# Antibody mutations against a DUF2795 domain protein

The antibody Fv covers a largely polar surface of a DUF2795 domain-containing protein from Streptosporangiales, made of two loops bearing acidic side chains and the adjoining parts of helices. Every structure and outcome here reflects how a prediction model sees the interface, and none comes from an experiment.

Target: MAQASFIEVQKFLSGVDYPASKEQLVQHAKSKGADKQAMEALEALPDQEYDGPNKVSQAVAKSS

Starting antibody: VH: QVQLVQSGAEVKKPGSSVKVSCKASGGIDDDVNVSWVRQAPGQGLEYLGWIQPLYGEEKYNEKFKGRVTITADKSTSTAYMELSSLRSEDTAVYYCARGGTSSETASHFGYWGQGTMVTVSS VL: DVVMTQSPLSLPVTLGQPASISCRSSQSHLNSKGNTYLYWFQQRPGQSPRRLIYKASNLDSGVPDRFSGSGSGTDFTLKISRVEAEDVGVYYCMQKLQGQRTFGQGTKLEIK

Modelled complex:
């Protein structure tokens, strides 16, 4: 996973009401205008509930 | 063994402000929201808002917009709730609630403070 | 505005008998898996609330297995298979919907 995609993902997750599912993260990022790289990183996440933004970042890092 | 310890009871006059603290210990995770809930005497639970301590993002119940401010200090693992322009209707026990360690599933509202009684009287 | 309606509001129960508490939401909220962020809390007299159930049916750690939660969409139920003296208190449901957390009015469980 590239460091840039990790950073880009968090830009598009501001305001998420955690806990959130993968689907909610994807829809939130889409509504924020996330680019192709960010969307691909989020779509690659394990399909689970995430309790906070660091949990998402950790999962993005593991998925790459 | 997450523990949430809140500041002591307060007696306030109408129109003033109160700030309640909630200190967490026992392996806390700043990734998880801290929420505030109140309970007027003999009444049910009412949600006030939350803060995400890691990034400082907050969200409030619209009923309290403009009167409630929630903050967090990561260095002391302490969250604060301040309610301004107090009215007699704000007399209640105020609770903080949060999740704990990374080993817990669906951690929000898993741990509660002991409550802080705030009495607003003339 | 989401409204959470609990019934009954008062529940006198004989020791050892089952109890059932209903919670109905004015709006359905499901994630992609059909789950909902619905919680059940117990508040014993003079104590802080304690989480019993998260995501409608998941039993919290340390909660006796005589407690169970069920339901989806708008209708949810908390059951106690055999009521014990320590179960006295007020039970609240709560639904998390984007930006909001809404509690039911509470159900006071008492021993007859």
């Amino acid at each position: 996973m590239a460091q840039a995609s990790f950073i880009e993902v968090q830009k598009f997750l501001s305001g998420v009401d955690y806990p959130a599912s993968k689907e909610q993260l994807v829809q939130h990022a889409k509504s924020k205008g996330a680019d192709k790289q960010a969307m691909e990183a989020l779509e690659a996440l394990p399909d689970q509930e995430y309790d906070g933004p660091n949990k998402v970042s950790q999962a993005v890092a593991k998925s790459s | 063994q997450v523990q949430l310890v809140q500041s002591g009871a307060e007696v306030k006059k109408p129109g003033s402000s109160v700030k309640v603290s909630c200190k967490a210990s026992g392996g806390i995770d700043d990734d998880v929201n801290v929420s505030w809930v109140r309970q007027a005497p003999g009444q049910g639970l009412e949600y006030l808002g939350w803060i995400q301590p890691l990034y400082g993002e907050e969200k409030y119940n619209e009923k309290f917009k403009g009167r409630v401010t929630i903050t967090a200090d990561k260095s002391t693992s302490t969250a604060y709730m301040e309610l301004s322009s107090l009215r007699s209707e704000d007399t209640a026990v105020y609770y903080c609630a949060r999740g704990g360690t990374s080993s817990e599933t669906a951690s929000h509202f898993g741990y509660w403070g002991q409550g802080t009684m705030v009495t607003v009287s003339s | 505005d989401v409204v959470m309606t609990q019934s009954p509001l008062s529940l006198p129960v004989t020791l050892g008998q089952p109890a059932s508490i209903s919670c109905r939401s004015s709006q359905s909220h499901l994630n992609s898996k059909g789950n909902t962020y619905l919680y059940w809390f117990q508040q014993r007299p003079g104590q802080s609330p304690r989480r019993l159930i998260y995501k409608a049916s998941n039993l919290d750690s340390g909660v006796p297995d005589r407690f169970s939660g069920s339901g989806s969409g708008t209708d949810f139920t908390l059951k106690i298979s055999r009521v014990e003296a320590e179960d006295v208190g007020v039970y609240y449901c709560m639904q998390k919907l984007q930006g909001q957390r809404t509690f039911g009015q509470g159900t006071k469980l008492e021993i007859k």

Numbering is sequential along each chain. Antibody residues carry VH or VL, and the others belong to the target.

At the start, VL K96 and VL R101 form salt bridges with D17 in the first loop, while VH W50 rests against it and VH E57 hydrogen-bonds to S14 and G15. Where the second loop enters a helix, VH D31 lies along G52, P53 and N54 and hydrogen-bonds to the backbone of N54 and K55.

1. VH D31→F + VL R101→Y is expected to hurt badly, and the antibody can no longer be placed reliably. Phenylalanine cannot reproduce the aspartate's hydrogen bonds or its salt bridge with K55, and tyrosine has no charge to offer D17. Either loss could be responsible.

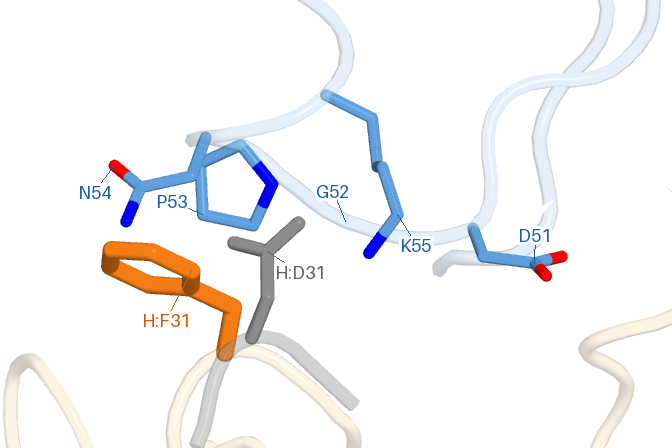
VH D31→F is laid onto the earlier pose beside target D51 to K55, with the old side chain gray, the new one orange and the target residues blue. The close-ups each come from a single predicted structure, whose polar contacts are dashed; a bond that most other predictions lack is treated as absent in the text.

2. VH S102→F + VL S32→N + VL K96→H is expected to hurt. The lysine held D17 by charge and bonded to the backbone of D17 and P19, whereas the shorter, mostly neutral histidine only hydrogen-bonds to D17. VL N32 also loses the serine's bonds to E23. These seem likelier causes than VH 102, which only grazes K55 either way.

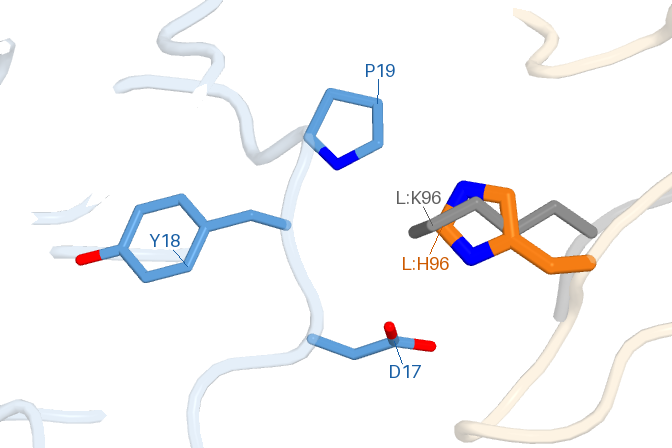
VL K96→H is shown with target D17, Y18 and P19.

3. VH D29→T + VL Y37→M + VL R101→F is predicted to hurt severely, leaving no trustworthy binding orientation. The mutations remove charged partners of K55 and D17, along with a tyrosine that covered P19 and hydrogen-bonded to S21, Q24 and E49. The replacements probably offer too little polar chemistry.

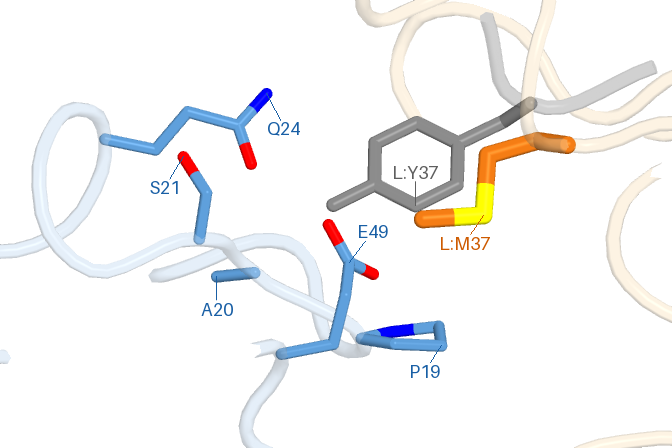
VL Y37→M appears near target P19, S21, Q24 and E49.

4. With VH L54→Q + VH E57→L, the expected harm is large and the pose becomes uncertain. The original leucine leaned on N54, and the glutamate bonded to S14 and the G15 backbone. A leucine side chain cannot make those bonds, although the two mutations' effects are inseparable here.

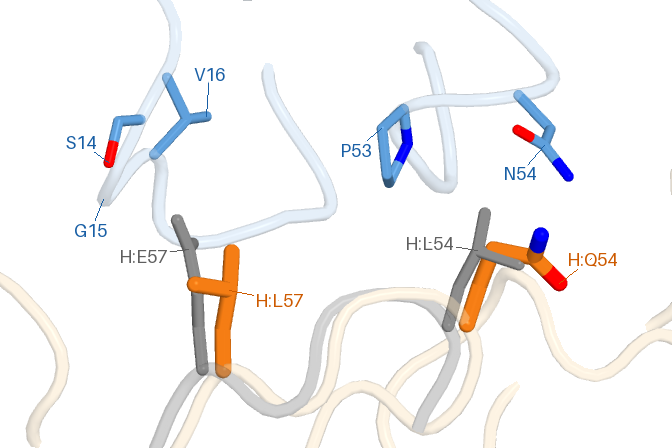
VH E57→L and VH L54→Q are drawn with target S14, G15, P53 and N54.

5. VH Y55→R + VH S102→T + VL K96→R is expected to help, and all three are carried forward. The tyrosine packed only against P53; VH R55 keeps that contact, reaches S14 and hydrogen-bonds to Q10. VL R96 preserves the D17 salt bridge and the backbone bonds, while VH T102 merely brushes D51. The longer polar reach at VH 55 plausibly contributes, even though VH E57 loses its bond to S14.

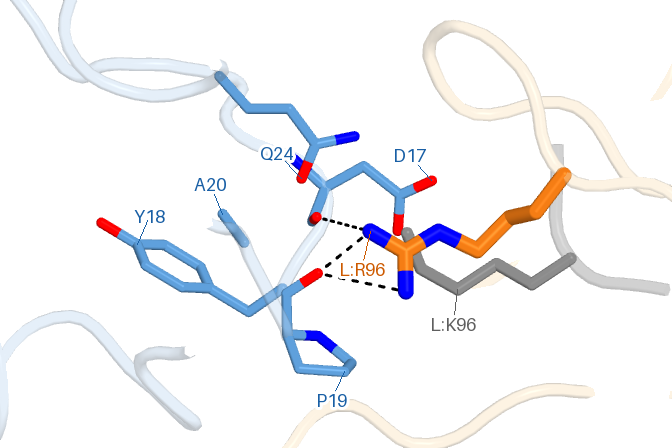
VL K96→R is shown among target D17, Y18, P19, A20 and Q24.

6. Against this new best design, VH R55→F + VL N31→R + VL K33→H is expected to hurt. Phenylalanine touches Q10 and P53 but cannot supply the hydrogen bond, a possible cause. VL H33 trades the D47 salt bridge for a bond to E23, and VL R31 finds no lasting partner. VH N33 also loses its bond to Y18.

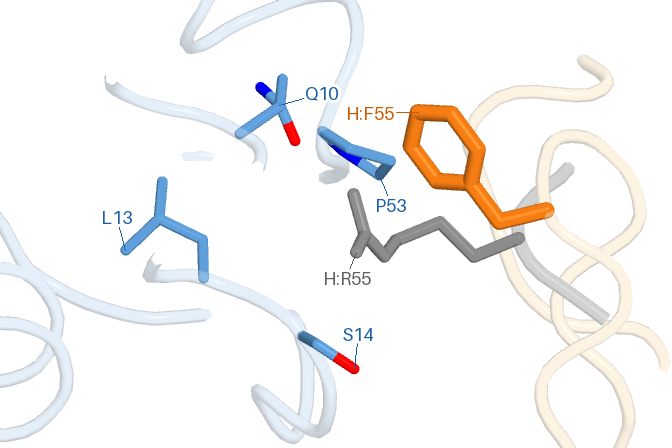
VH R55→F appears with target Q10, L13, S14 and P53.

7. VH D31→L + VH V32→L + VH R55→W is predicted to hurt greatly, and no dependable pose emerges. Hydrophobic side chains replace both the aspartate that held the N54 and K55 backbone and the arginine that reached Q10. VH V32 had little contact to lose, so suspicion falls mainly on the other two.

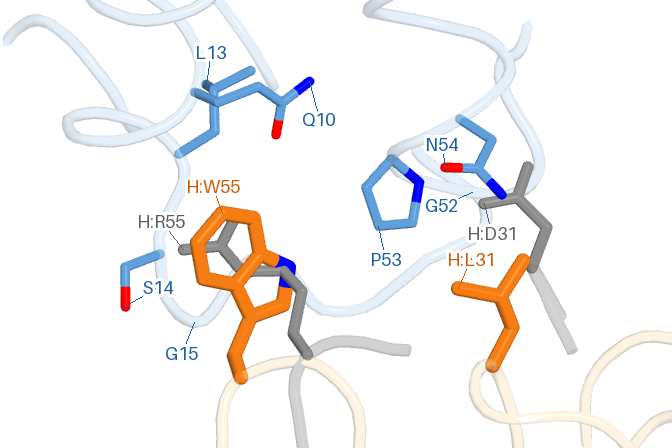
VH R55→W and VH D31→L are shown with target Q10, S14, G52, P53 and N54.

8. VH Q52→N + VH L54→F + VL N31→H is expected to make little difference and is not kept. The shorter amide still meets P53, the phenylalanine retains N54 while leaving P53, and VL H31 has no steady partner. These positions appear to tolerate some change, at least in this combination.

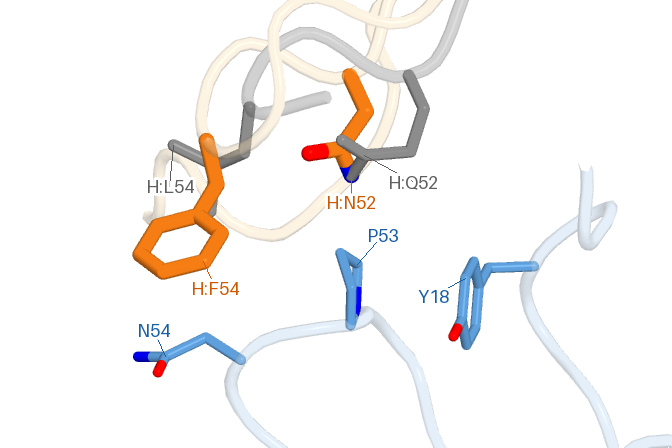
VH L54→F and VH Q52→N are drawn beside target Y18, P53 and N54.

9. VH N33→R + VL Q98→R + VL R101→H is expected to hurt badly, with the complex left poorly defined. The small asparagine bonded to the Y18 backbone, where arginine may be too bulky. Histidine is a poor stand-in for the charge facing D17, and a new arginine at VL 98 does not rescue the design.

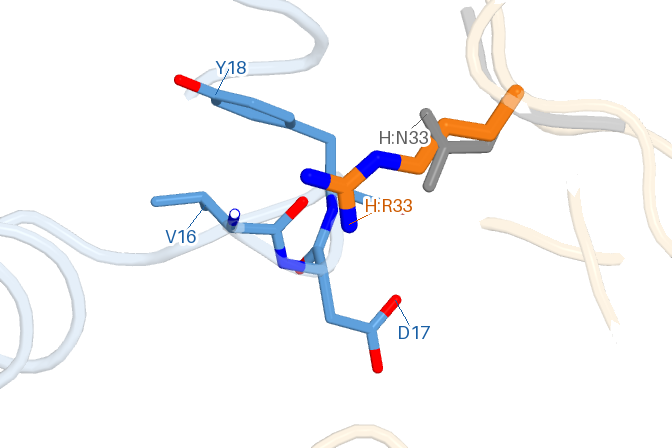
VH N33→R is laid onto the earlier pose next to target V16, D17 and Y18.

10. For VH R55→Y + VL K33→D + VL Q98→E, the predicted harm is large. Tyrosine falls back to P53 alone, giving up Q10 and S14. VL D33 exchanges the D47 salt bridge for a hydrogen bond to S21. VL E98 makes no stable contact, but its negative charge may be unwelcome near D17.

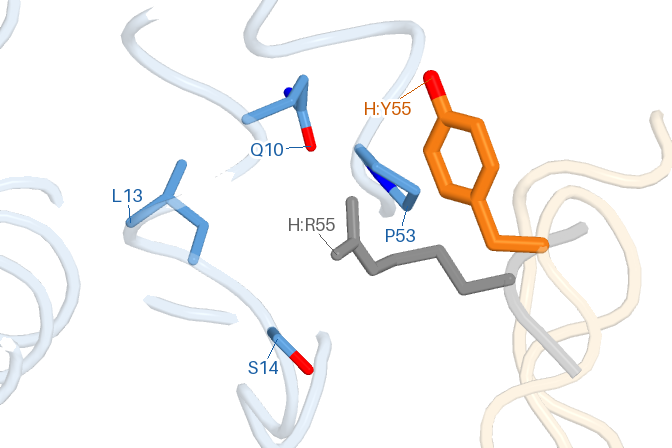
VH R55→Y is shown with target Q10, L13, S14 and P53.

11. VH S107→G + VL K33→D is expected to help and becomes the best design so far. VL D33 again bonds to S21 and rests against E23, so the D47 salt bridge looks dispensable, and the harm in step 10 probably came from the other mutations. VH G107 lightly touches P19, E49 and D51, where serine had no steady contact, perhaps because glycine lets the loop settle closer.

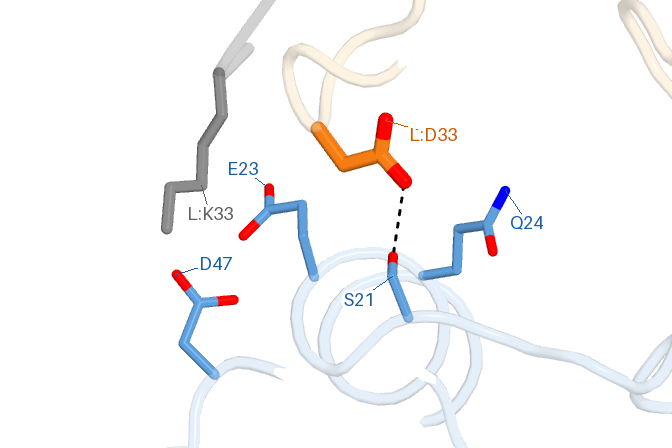
VL K33→D appears among target S21, E23, Q24 and D47.

12. VH R55→Y + VH S103→E + VH E104→T is predicted to hurt severely. Tyrosine again forfeits Q10 and S14, and VH W50 slips off V16. Neither VH 103 nor VH 104 holds the target before or after, which points toward the lost arginine, though effects of charge or loop shape remain possible.

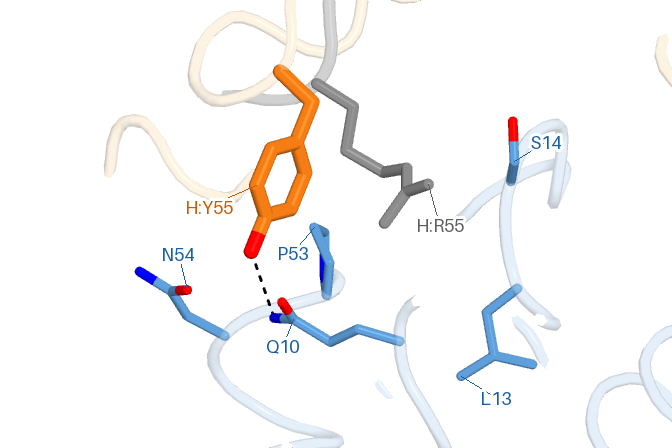
VH R55→Y is drawn with target Q10, S14, P53 and N54.

13. VH E57→F + VH H108→A + VL N35→Y is expected to hurt greatly. Phenylalanine covers S14 and G15 without the backbone hydrogen bond, alanine nearly loses P19, and VL Y35 adds no steady contact. VH R55 also lets go of Q10 and S14, suggesting that its reach depends on its neighbors.

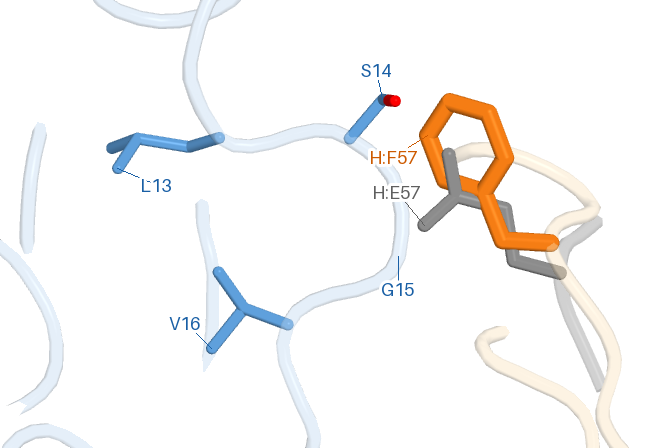
VH E57→F is shown along target L13, S14, G15 and V16.

14. With VH Q52→L + VH T101→H, the expected damage is large. Leucine keeps P53 and adds Y18, while VH 101 only skims D51 either way, so the local contacts do not explain the result. Elsewhere, VH D29, VH W50 and VH L54 lose contacts with K55, V16 and N54 respectively, which may reflect a wider shift.

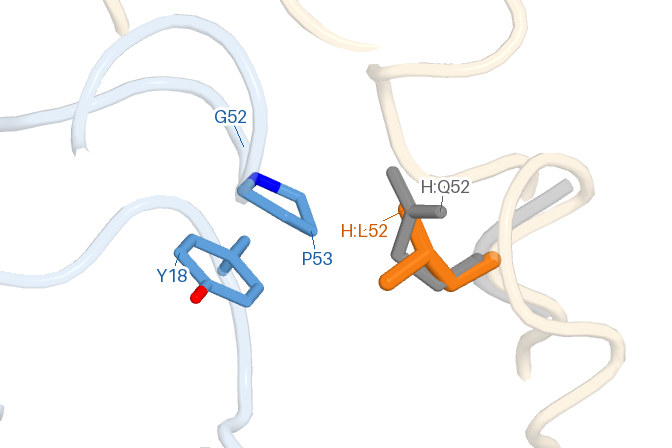
VH Q52→L appears beside target Y18, G52 and P53.

15. VH V32→K + VH E104→T + VL Q100→L is expected to help, and the set is kept. Lysine packs against D51, which valine hardly reached, and VH T105 gains a hydrogen bond there. VH T104 and VL L100 only brush E49 and D17. Adding a positive charge and removing a negative one may suit this acidic patch, although VH D29 loses its K55 salt bridge and VH H108 its packing on P19.

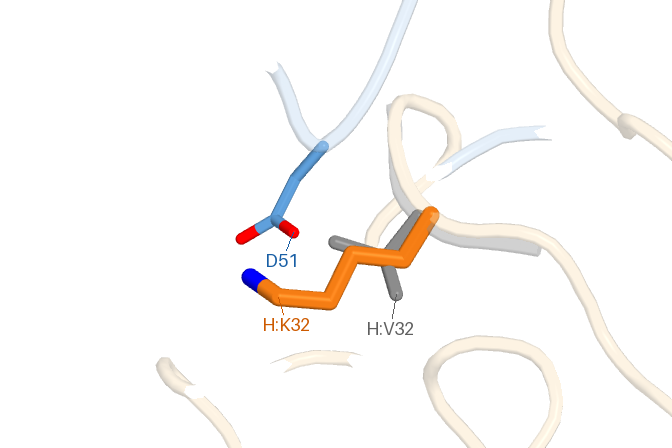
VH V32→K is shown with target D51.

16. VH R55→Q + VH E57→Y + VL Y37→Q is predicted to hurt badly. VH Q55 keeps P53 and bonds to the L13 backbone but leaves Q10 and S14, while VH Y57 touches G15 without a hydrogen bond. VL Y37 was by now only lightly engaged, so the two VH mutations are the likelier cause.

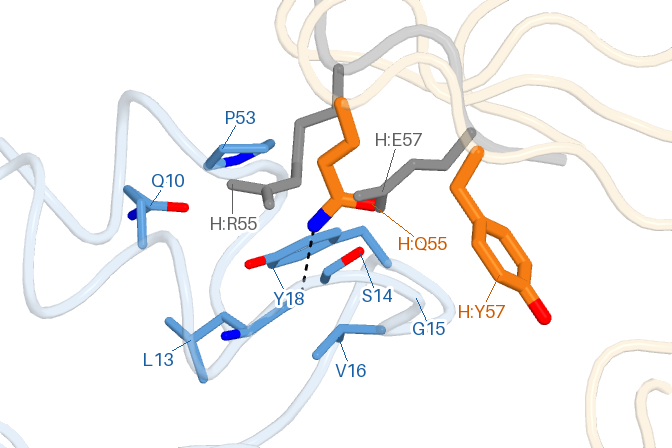
VH R55→Q and VH E57→Y are drawn with target Q10, L13, S14, G15 and P53.

The best design overall comes from step 15 and is predicted to be far better than the start. It carries VH V32→K + VH Y55→R + VH S102→T + VH E104→T + VH S107→G + VL K33→D + VL K96→R + VL Q100→L.

Final antibody: VH: QVQLVQSGAEVKKPGSSVKVSCKASGGIDDDKNVSWVRQAPGQGLEYLGWIQPLRGEEKYNEKFKGRVTITADKSTSTAYMELSSLRSEDTAVYYCARGGTTSTTAGHFGYWGQGTMVTVSS VL: DVVMTQSPLSLPVTLGQPASISCRSSQSHLNSDGNTYLYWFQQRPGQSPRRLIYKASNLDSGVPDRFSGSGSGTDFTLKISRVEAEDVGVYYCMQRLQGLRTFGQGTKLEIK

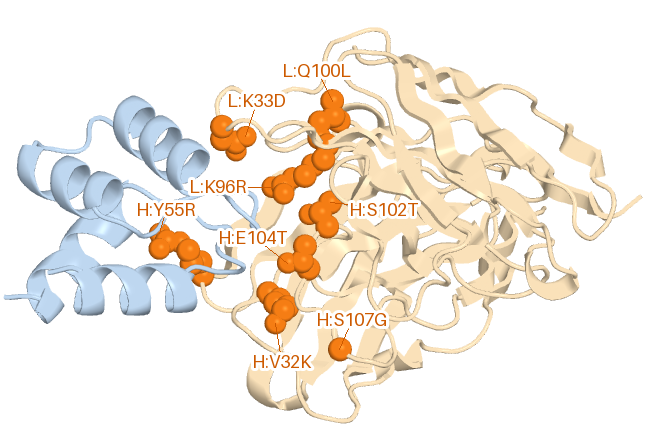
The final complex shows the target in pale blue and the antibody in pale orange, with side chains that differ from the start as orange spheres.

The predictions favor a binder that meets this target's acids and exposed backbone with well-placed polar groups. Every step changed several residues, so preferences at single positions remain inferences. D17 is best served by positive side chains at VL 96 and VL 101, with VH W50 alongside. Backbone hydrogen bonds favor aspartate at VH 31, asparagine at VH 33 and glutamate at VH 57. Arginine at VH 55 spans Q10, S14 and P53, and every combination that replaced it is expected to hurt.

Around D51 and E49, the favored design has lysine at VH 32, small neutral residues in the third VH loop and VL K55 as a salt-bridge partner. Near S21 it has aspartate at VL 33, despite the like charge of E23. The predictions argue against trading the polar anchors for aromatic or aliphatic side chains, even when the replacement still packs against the target.